# Fitting a minibinder to a lipocalin-like domain

Serine and threonine hydroxyls lie beside leucine, isoleucine and valine on the strands and loops of this site, so a binder has to reconcile hydrogen bonding with nonpolar packing at close quarters. The target is a lipocalin-like domain-containing protein from Bacteroidota, and the binder is an 89-residue helical miniprotein.

Target sequence: MKNLFIALLTITFFITACSKEKKTLKNIAGQWNVTSSTVHLSSGSTTDLLGQNNIIMDFQSCESGSTCNVYTNTTIASTSTTNIDTSTYIVSENSGATTGFIITINDTTQYGISTLTSSEMTLTNPVGESQSGGAVAAGAGTDMTIITLAKL

Starting binder: NKKRKLNEKKKIVQQIGADEVVLDALMSFAQAVMENGVDVEDDEKLSKLLKKFLKKFNSDELEEFLKKQGISPEDFIRVMKFLVKQIFN

Here is the predicted structure of the unmutated complex.
């Protein structure tokens, strides 16, 4: 009886984890507009990295455990020129991120997925953000890049 | 190849932010870090190199950017060190 209960709980956790990852990948896939990109110093100072540029990230559909493509389309406001760049991404579990998932770009840069809905996504670097009261913030002694995106 | 690695890291910076003034300053500073063999974990040497770099950079565009952002040169140095550390991991 006790061993059967533990086995059922374990199987339930694995099934739930696979479902969450699949849902996360489904939500990520598609085109996203970068709405802000900001360095938050632990002092409270912020620096806008985005300026007047328009950045669209097009995350190709991805299966669990796979490395997939993301296309970044940057339009420079001052010249109206557009640059399209190809990168890779992989989504993996990491308890340090608020959603429990991280995204790794080009096998090097890890972002914590702080929020993710069908229409909104927030990414942080470094991974290991914490939320208190539902807001992402740079904590004491920690500087952080915070990127917000809106689904197109 | 150090030049190729820097170009790959430029792609990463362009994805998270594309402000031309910041990007130009950051990539020039990252090149200086590589050329001088400075360990990005050595905060004293990194700060010293960045201060020398900013004196030589002498850009009215950078001064205007700092005023627009409302940040001090000291805070900008901290932002630049943070970003270059992300570039080199």

All structures here, and all verdicts on whether binding rises, falls or holds, are computed rather than measured. Each round edits the parent, meaning the best design so far, and is judged against it.

## The loop after helix 1, and helix 4

Q: Round 1 makes G17Q and A18S in the binder's loop. Gly17 only grazes target Ser37 and Leu49, while Ala18 makes backbone hydrogen bonds to target Leu49 and Asn53 and rests against Asn53. Does predicted binding go up, go down or stay flat?

A: Down, so the parent stays. Gln17 lies against target Leu49, and Ser18 keeps the backbone bonds, adds a bond to Asn53 and touches Ile55. The contacts do not explain the drop, though putting polar groups beside nonpolar side chains may carry a cost.

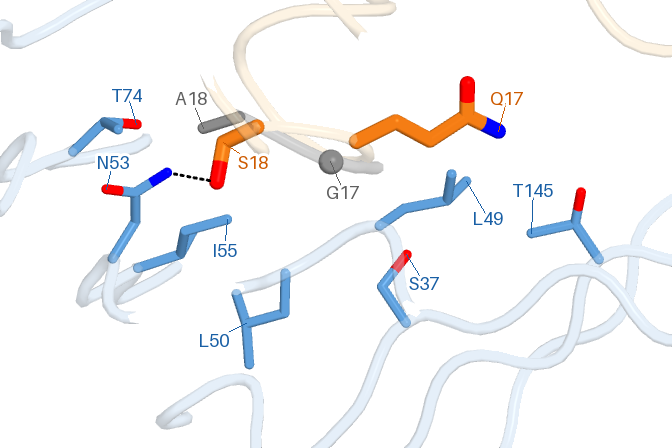
G17Q and A18S near target Leu49, Asn53 and Ile55, with old side chains in gray, new ones in orange and target residues in blue. These views use one predicted model apiece and draw its polar contacts as dashes; the text counts only contacts that most of the models share.

Q: Round 2 makes F65Y in helix 4, where the binder's Phe65 rests on target Thr47. Is this a predicted gain or loss?

A: Seemingly a loss, and it is dropped. Tyr65 hydrogen-bonds to the backbone of target Asp48 but leaves Thr47 to binder Ile71 and Val79, while binder Leu83 loses target Val39. The new bond probably does not repay the disturbed packing.

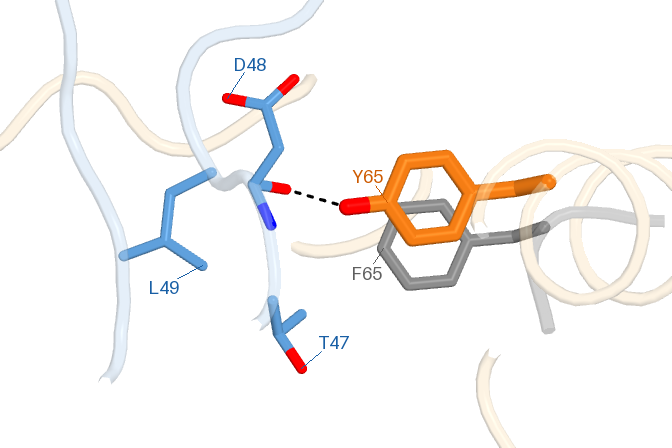
F65Y beside target Thr47, Asp48 and Leu49.

## The loop and helix 5

Q: Round 3 pairs Q15A with F82Y. The binder's loop residue Gln15 hydrogen-bonds to target Thr72 and Ser87, and its Phe82, in helix 5, covers target Val39, Asp143 and Met144. How is modelled binding affected?

A: Very negatively, and the parent stays. No reliable complex emerges. Alanine cannot make glutamine's side-chain bonds, and tyrosine's hydroxyl may crowd the site, but either edit could be responsible.

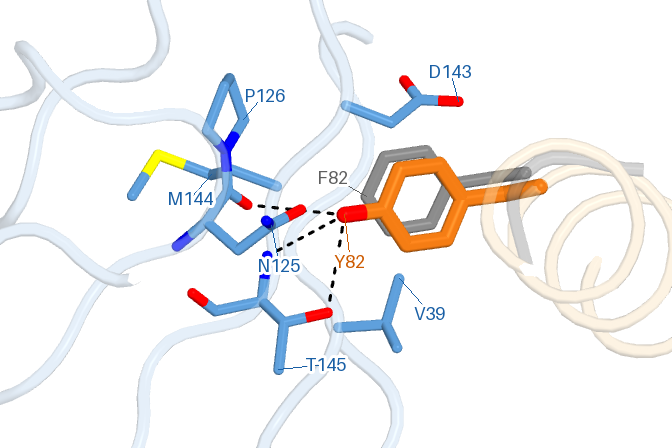
F82Y with target Val39, Asp143 and Met144.

Q: Round 4 makes I16T and D75T. In the binder's loop, Ile16 bonds through its backbone to target Ser37 and nestles against Tyr111 and Ile147. In helix 5, Asp75 touches target Leu41 and bonds to Ser45. Would the variant be expected to bind less well than the parent?

A: Yes, far less well, and both edits are discarded. The binder's placement becomes uncertain. Threonine offers less nonpolar surface than isoleucine and lacks aspartate's charge, and either difference might matter.

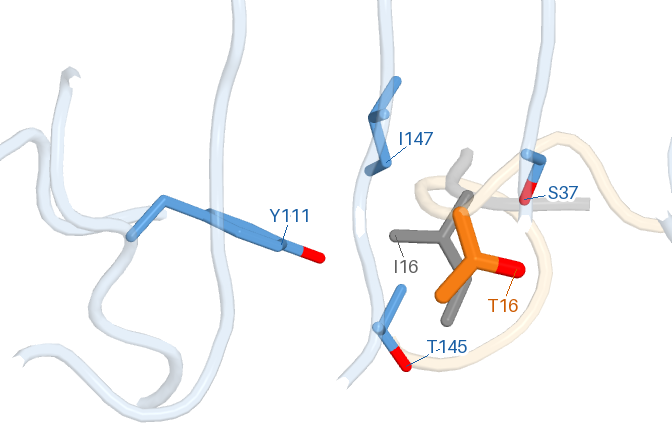
I16T near target Ser37, Tyr111 and Ile147.

## Helix 1, the C-terminus and helix 4

Q: Round 5 combines K11S and N89A. The binder's Lys11, in helix 1, leans on target Asp85, and its terminal Asn89 just brushes target Thr108. Does the variant show enhanced predicted affinity?

A: No, comparable, so the parent is kept. Ser11 bonds to target Ser87, and Ala89 makes no lasting contact. Neither original side chain appears essential, although opposing effects could cancel.

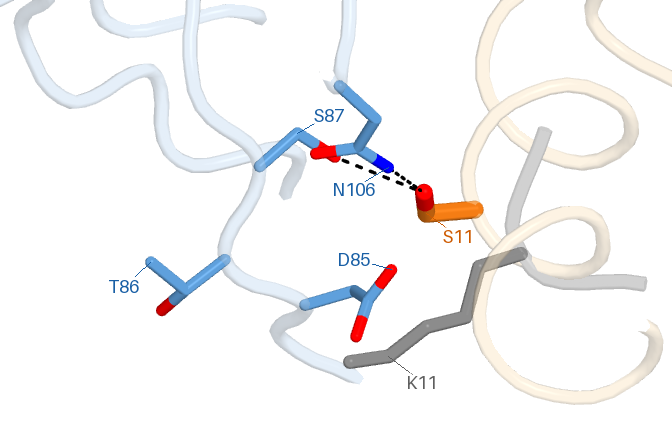
K11S beside target Asp85 and Ser87.

Q: Round 6 swaps in I12L and F65A. The binder's Ile12, in helix 1, sits against target Thr109, and its Phe65 against target Thr47. Would that be a predicted upgrade?

A: No, a downgrade, and it is set aside. Leu12 shifts to target Ile105 and Asn106, while Ala65 has no persistent partner. As in round 2, binder Ile71 and Val79 take up Thr47. Losing the ring's packing is a plausible cause, but I12L may contribute.

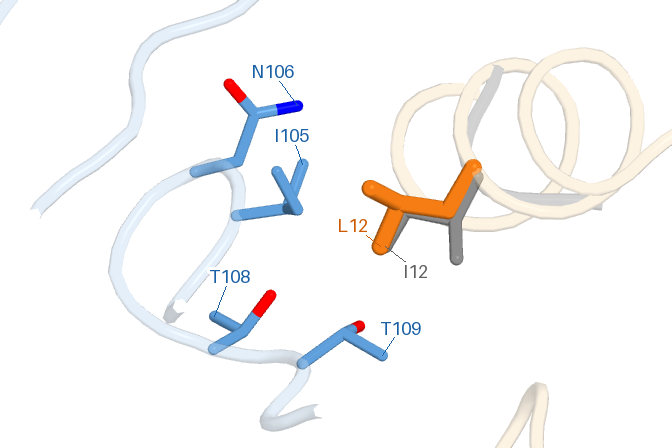
I12L among target Ile105, Asn106, Thr108 and Thr109.

## Helices 4 and 5, and the loop

Q: Round 7 makes Q69N and F82N. The binder's Gln69, in helix 4, lies along target Thr47 and Asp48 and bonds to the Asp48 backbone. Its Phe82 covers target Val39, Asp143 and Met144. Is predicted binding up, down or flat?

A: Sharply down, leaving the parent in place. The model finds no convincing arrangement. Asn69 may be too short for the backbone bond, and Asn82 too polar for the valine and methionine nearby.

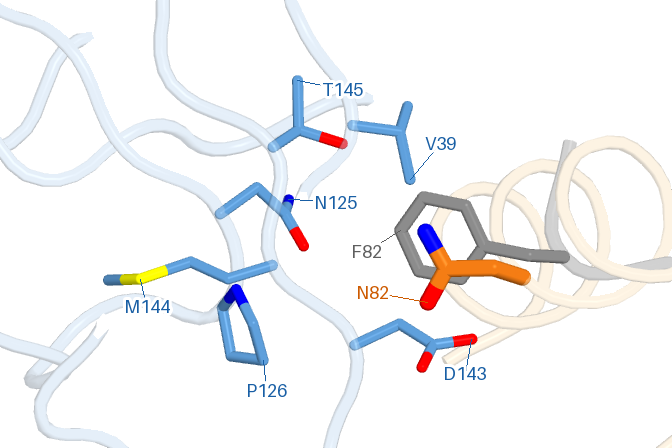
F82N with target Val39, Asp143 and Met144.

Q: Round 8 makes Q15D and R78Y. Binder Gln15 bonds to target Thr72 and Ser87. Binder Arg78, in helix 5, lies on target Leu41, bonds to Ser42 and forms a salt bridge with Asp143. Do you expect a computed gain or loss?

A: Seemingly a heavy loss, and neither edit survives. There is no trustworthy bound structure to inspect. Tyrosine cannot form the salt bridge, and Asp15 would bring a negative charge near target Asp85 and nonpolar Met57 and Ile105. Either could be costly.

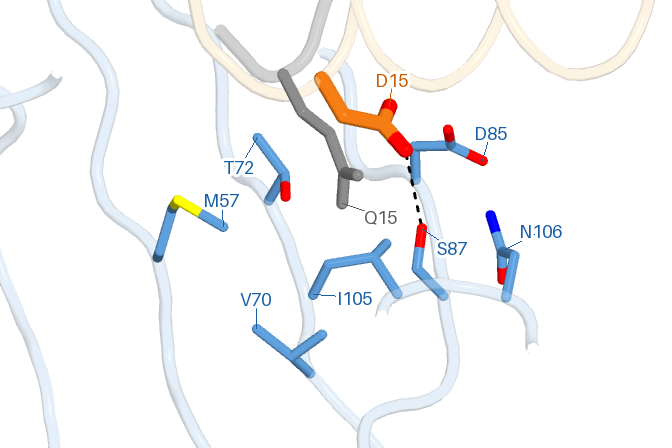
Q15D near target Met57, Thr72, Asp85, Ser87 and Ile105.

Q: Round 9 makes Q86N in helix 5, where binder Gln86 touches and hydrogen-bonds to target Asn125. How is predicted binding affected?

A: It isn't, really, and the parent stays. Asn86 still bonds to Asn125, which suggests that either amide can serve. Binder Ala18 loses its bond to target Asn53, and binder Leu83 its contact with target Val39, at little apparent cost.

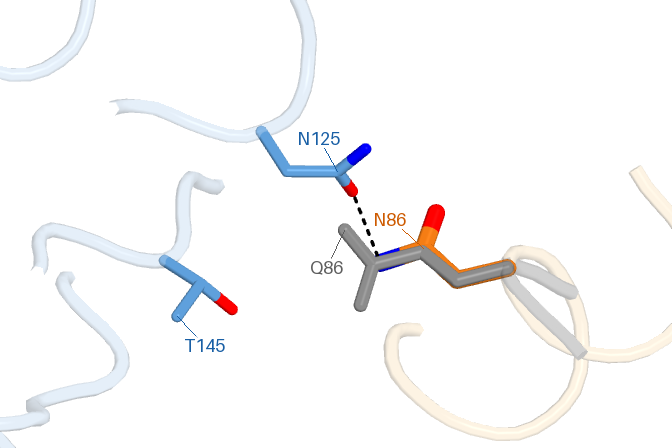
Q86N beside target Asn125 and Thr145.

Q: Round 10 makes Q15F, replacing the binder glutamine that bonds to target Thr72 and Ser87. Would this variant be predicted to bind less well than the parent?

A: No, it is predicted to bind better, and it becomes the parent. Phe15 settles among target Met57, Ile105, Tyr111, Leu123 and Ile147, and binder Ile12 gains target Ile105 and Asn106. This edit stands alone, so the credit is its own. Burying a ring in that nonpolar pocket is probably worth more than the two hydroxyl partners given up.

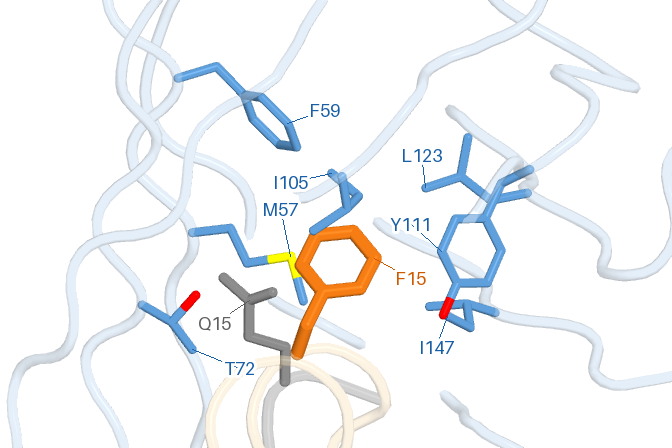
Q15F among target Met57, Ile105, Tyr111, Leu123 and Ile147.

## The loop and its neighbouring helices

Q: Round 11 makes G17N and L83I. Binder Gly17 now skims target Leu49, Leu50, Asn53 and Ile55, and binder Leu83, in helix 5, presses on target Val39 and Leu49. Is predicted affinity enhanced over the parent?

A: No, greatly diminished, so the Q15F parent stays. Asn17 meets target Val34 and Ile55 and makes a backbone bond to Ser37. Ile83 scarcely reaches Val39 and Leu49, and binder Ile12 loses its packing. An amide among nonpolar groups may fit poorly, as may isoleucine's branching close to the helix backbone.

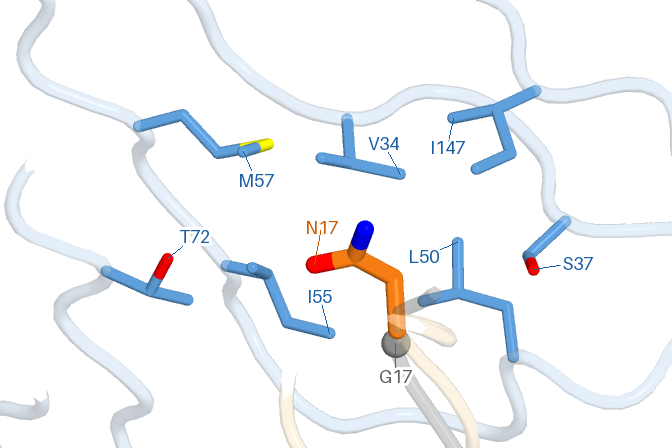
G17N near target Val34, Ser37 and Ile55.

Q: Round 12 swaps in F15L and D19L. Binder Phe15 fills the pocket around target Met57 and Tyr111, and the loop's Asp19 pairs backbone to backbone with target Leu49. Would that be an upgrade for modelled binding?

A: No, a steep downgrade, and it is dropped. No dependable binding mode is found. Leucine may underfill the pocket, or losing Asp19 may unsettle the loop, even though its bond uses only backbone atoms.

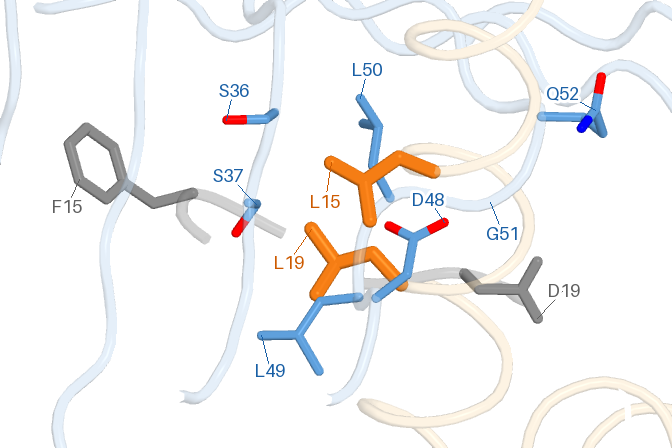
The F15L, D19L variant laid onto the earlier design's pose, near target Asp48, Leu49, Leu50 and Gly51.

Q: Round 13 makes F15N and F65L, replacing the binder's ring in that same pocket and its ring on target Thr47. Does predicted binding move up, move down or stay flat?

A: Far down, and the parent keeps both rings. Asn15 bonds to target Thr72 and Ser87, as glutamine did, but gives up the pocket. Leu65 holds no stable contact, and binder Ile12 again loses its packing. Rounds 2 and 10 suggest that both edits may hurt.

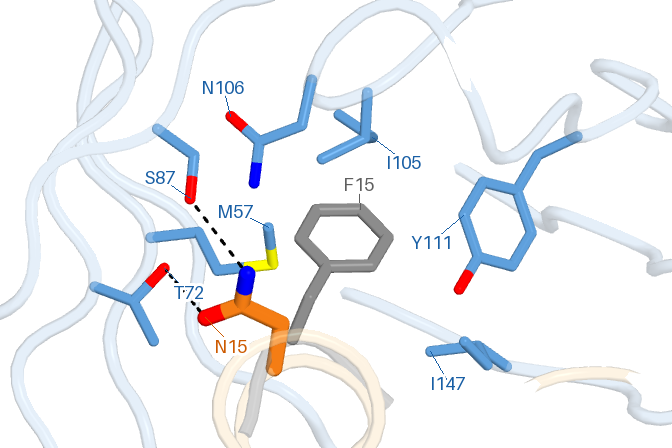
F15N near target Thr72, Ser87, Met57 and Tyr111.

Q: Round 14 makes Q14N and G17V in the binder's loop. Gln14 has only glancing contact with target Ile55, Thr72 and Asp85, as does Gly17 with target Leu49, Leu50, Asn53 and Ile55. Is the pair a predicted gain or loss?

A: Seemingly a gain, and both edits enter the parent. Asn14 hydrogen-bonds to target Asp85, and Val17 rests on Leu49. Binder Ala18 regains its backbone bond with target Leu49 and meets Leu50 and Ile55, though binder Ile12 loses its packing. Valine may suit these nonpolar surroundings better than the amides tried there, but its share cannot be separated from that of Asn14.

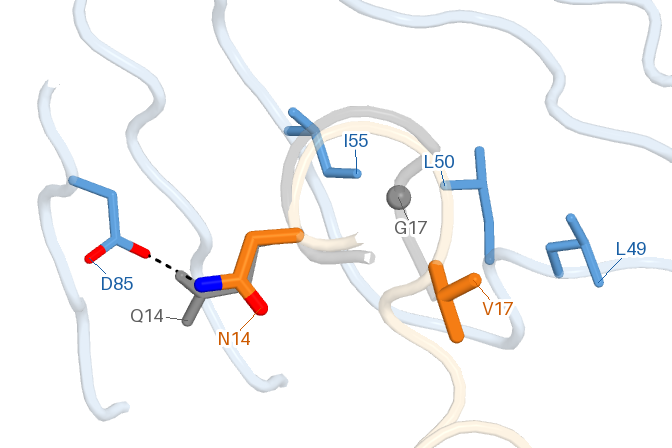
Q14N and G17V with target Asp85, Leu49, Leu50 and Ile55.

Q: Round 15 makes I12Q and F82V. Binder Ile12 now only brushes target Asn106 and Thr109, while binder Phe82 covers target Val39, Asp143, Met144 and Thr145. How is computed binding affected?

A: Positively, and both edits are carried forward. Gln12 bonds to target Thr108 and Thr109, and Val82 keeps Val39 and Asp143. Binder Gln86 gains bonds to target Thr109 and Tyr111, while binder Asp75 loses target Ser45. Glutamine plausibly suits the threonine hydroxyls, and a smaller nonpolar residue at 82 may let helix 5 settle differently. Neither edit is tested alone.

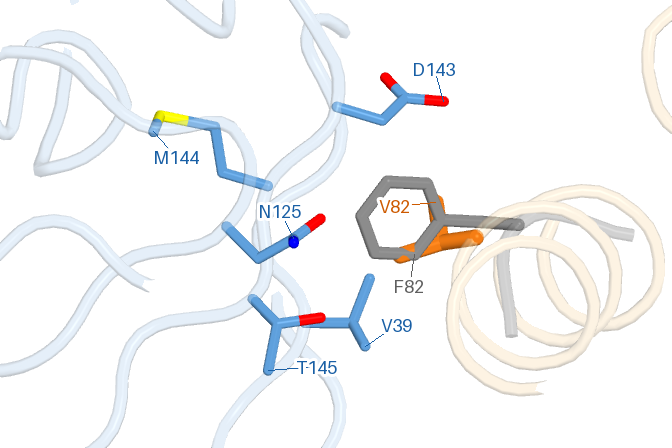
F82V with target Val39, Asp143, Met144 and Thr145.

## What this target wants

The best design carries I12Q, Q14N, F15 in place of Gln15 (Q15F), G17V and F82V. It is predicted to bind far better than the start, with a confidently modelled interface.

Final binder: NKKRKLNEKKKQVNFIVADEVVLDALMSFAQAVMENGVDVEDDEKLSKLLKKFLKKFNSDELEEFLKKQGISPEDFIRVMKVLVKQIFN

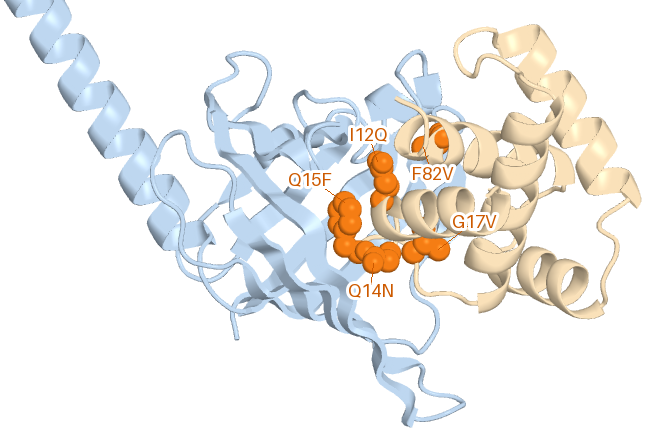
The final complex, with the target in pale blue, the binder in pale orange and side chains that differ from the start as orange spheres.

The predictions favor a binder loop anchored by Phe15 in the pocket of target Met57, Ile105 and Tyr111. Compact nonpolar residues follow at 16 to 18, and the loop's backbone bonds to target Ser37, Leu49, Leu50 and Asn53. Amides at binder positions 12, 14 and 86 suit the polar surface around target Thr108, Thr109, Asp85 and Asn125.

On the helices, the favored design keeps Phe65 and Gln69 at target Thr47 and Asp48, Arg78 paired with target Asp143, and nonpolar Val79, Val82 and Leu83 around target Val39.

The predictions disfavor tyrosine at binder position 65. On the weaker evidence of paired edits, they also disfavor smaller residues at 15 or 65, amides at 17, and tyrosine or asparagine at 82. An added hydrogen bond appears to be a poor trade here when it costs good nonpolar packing.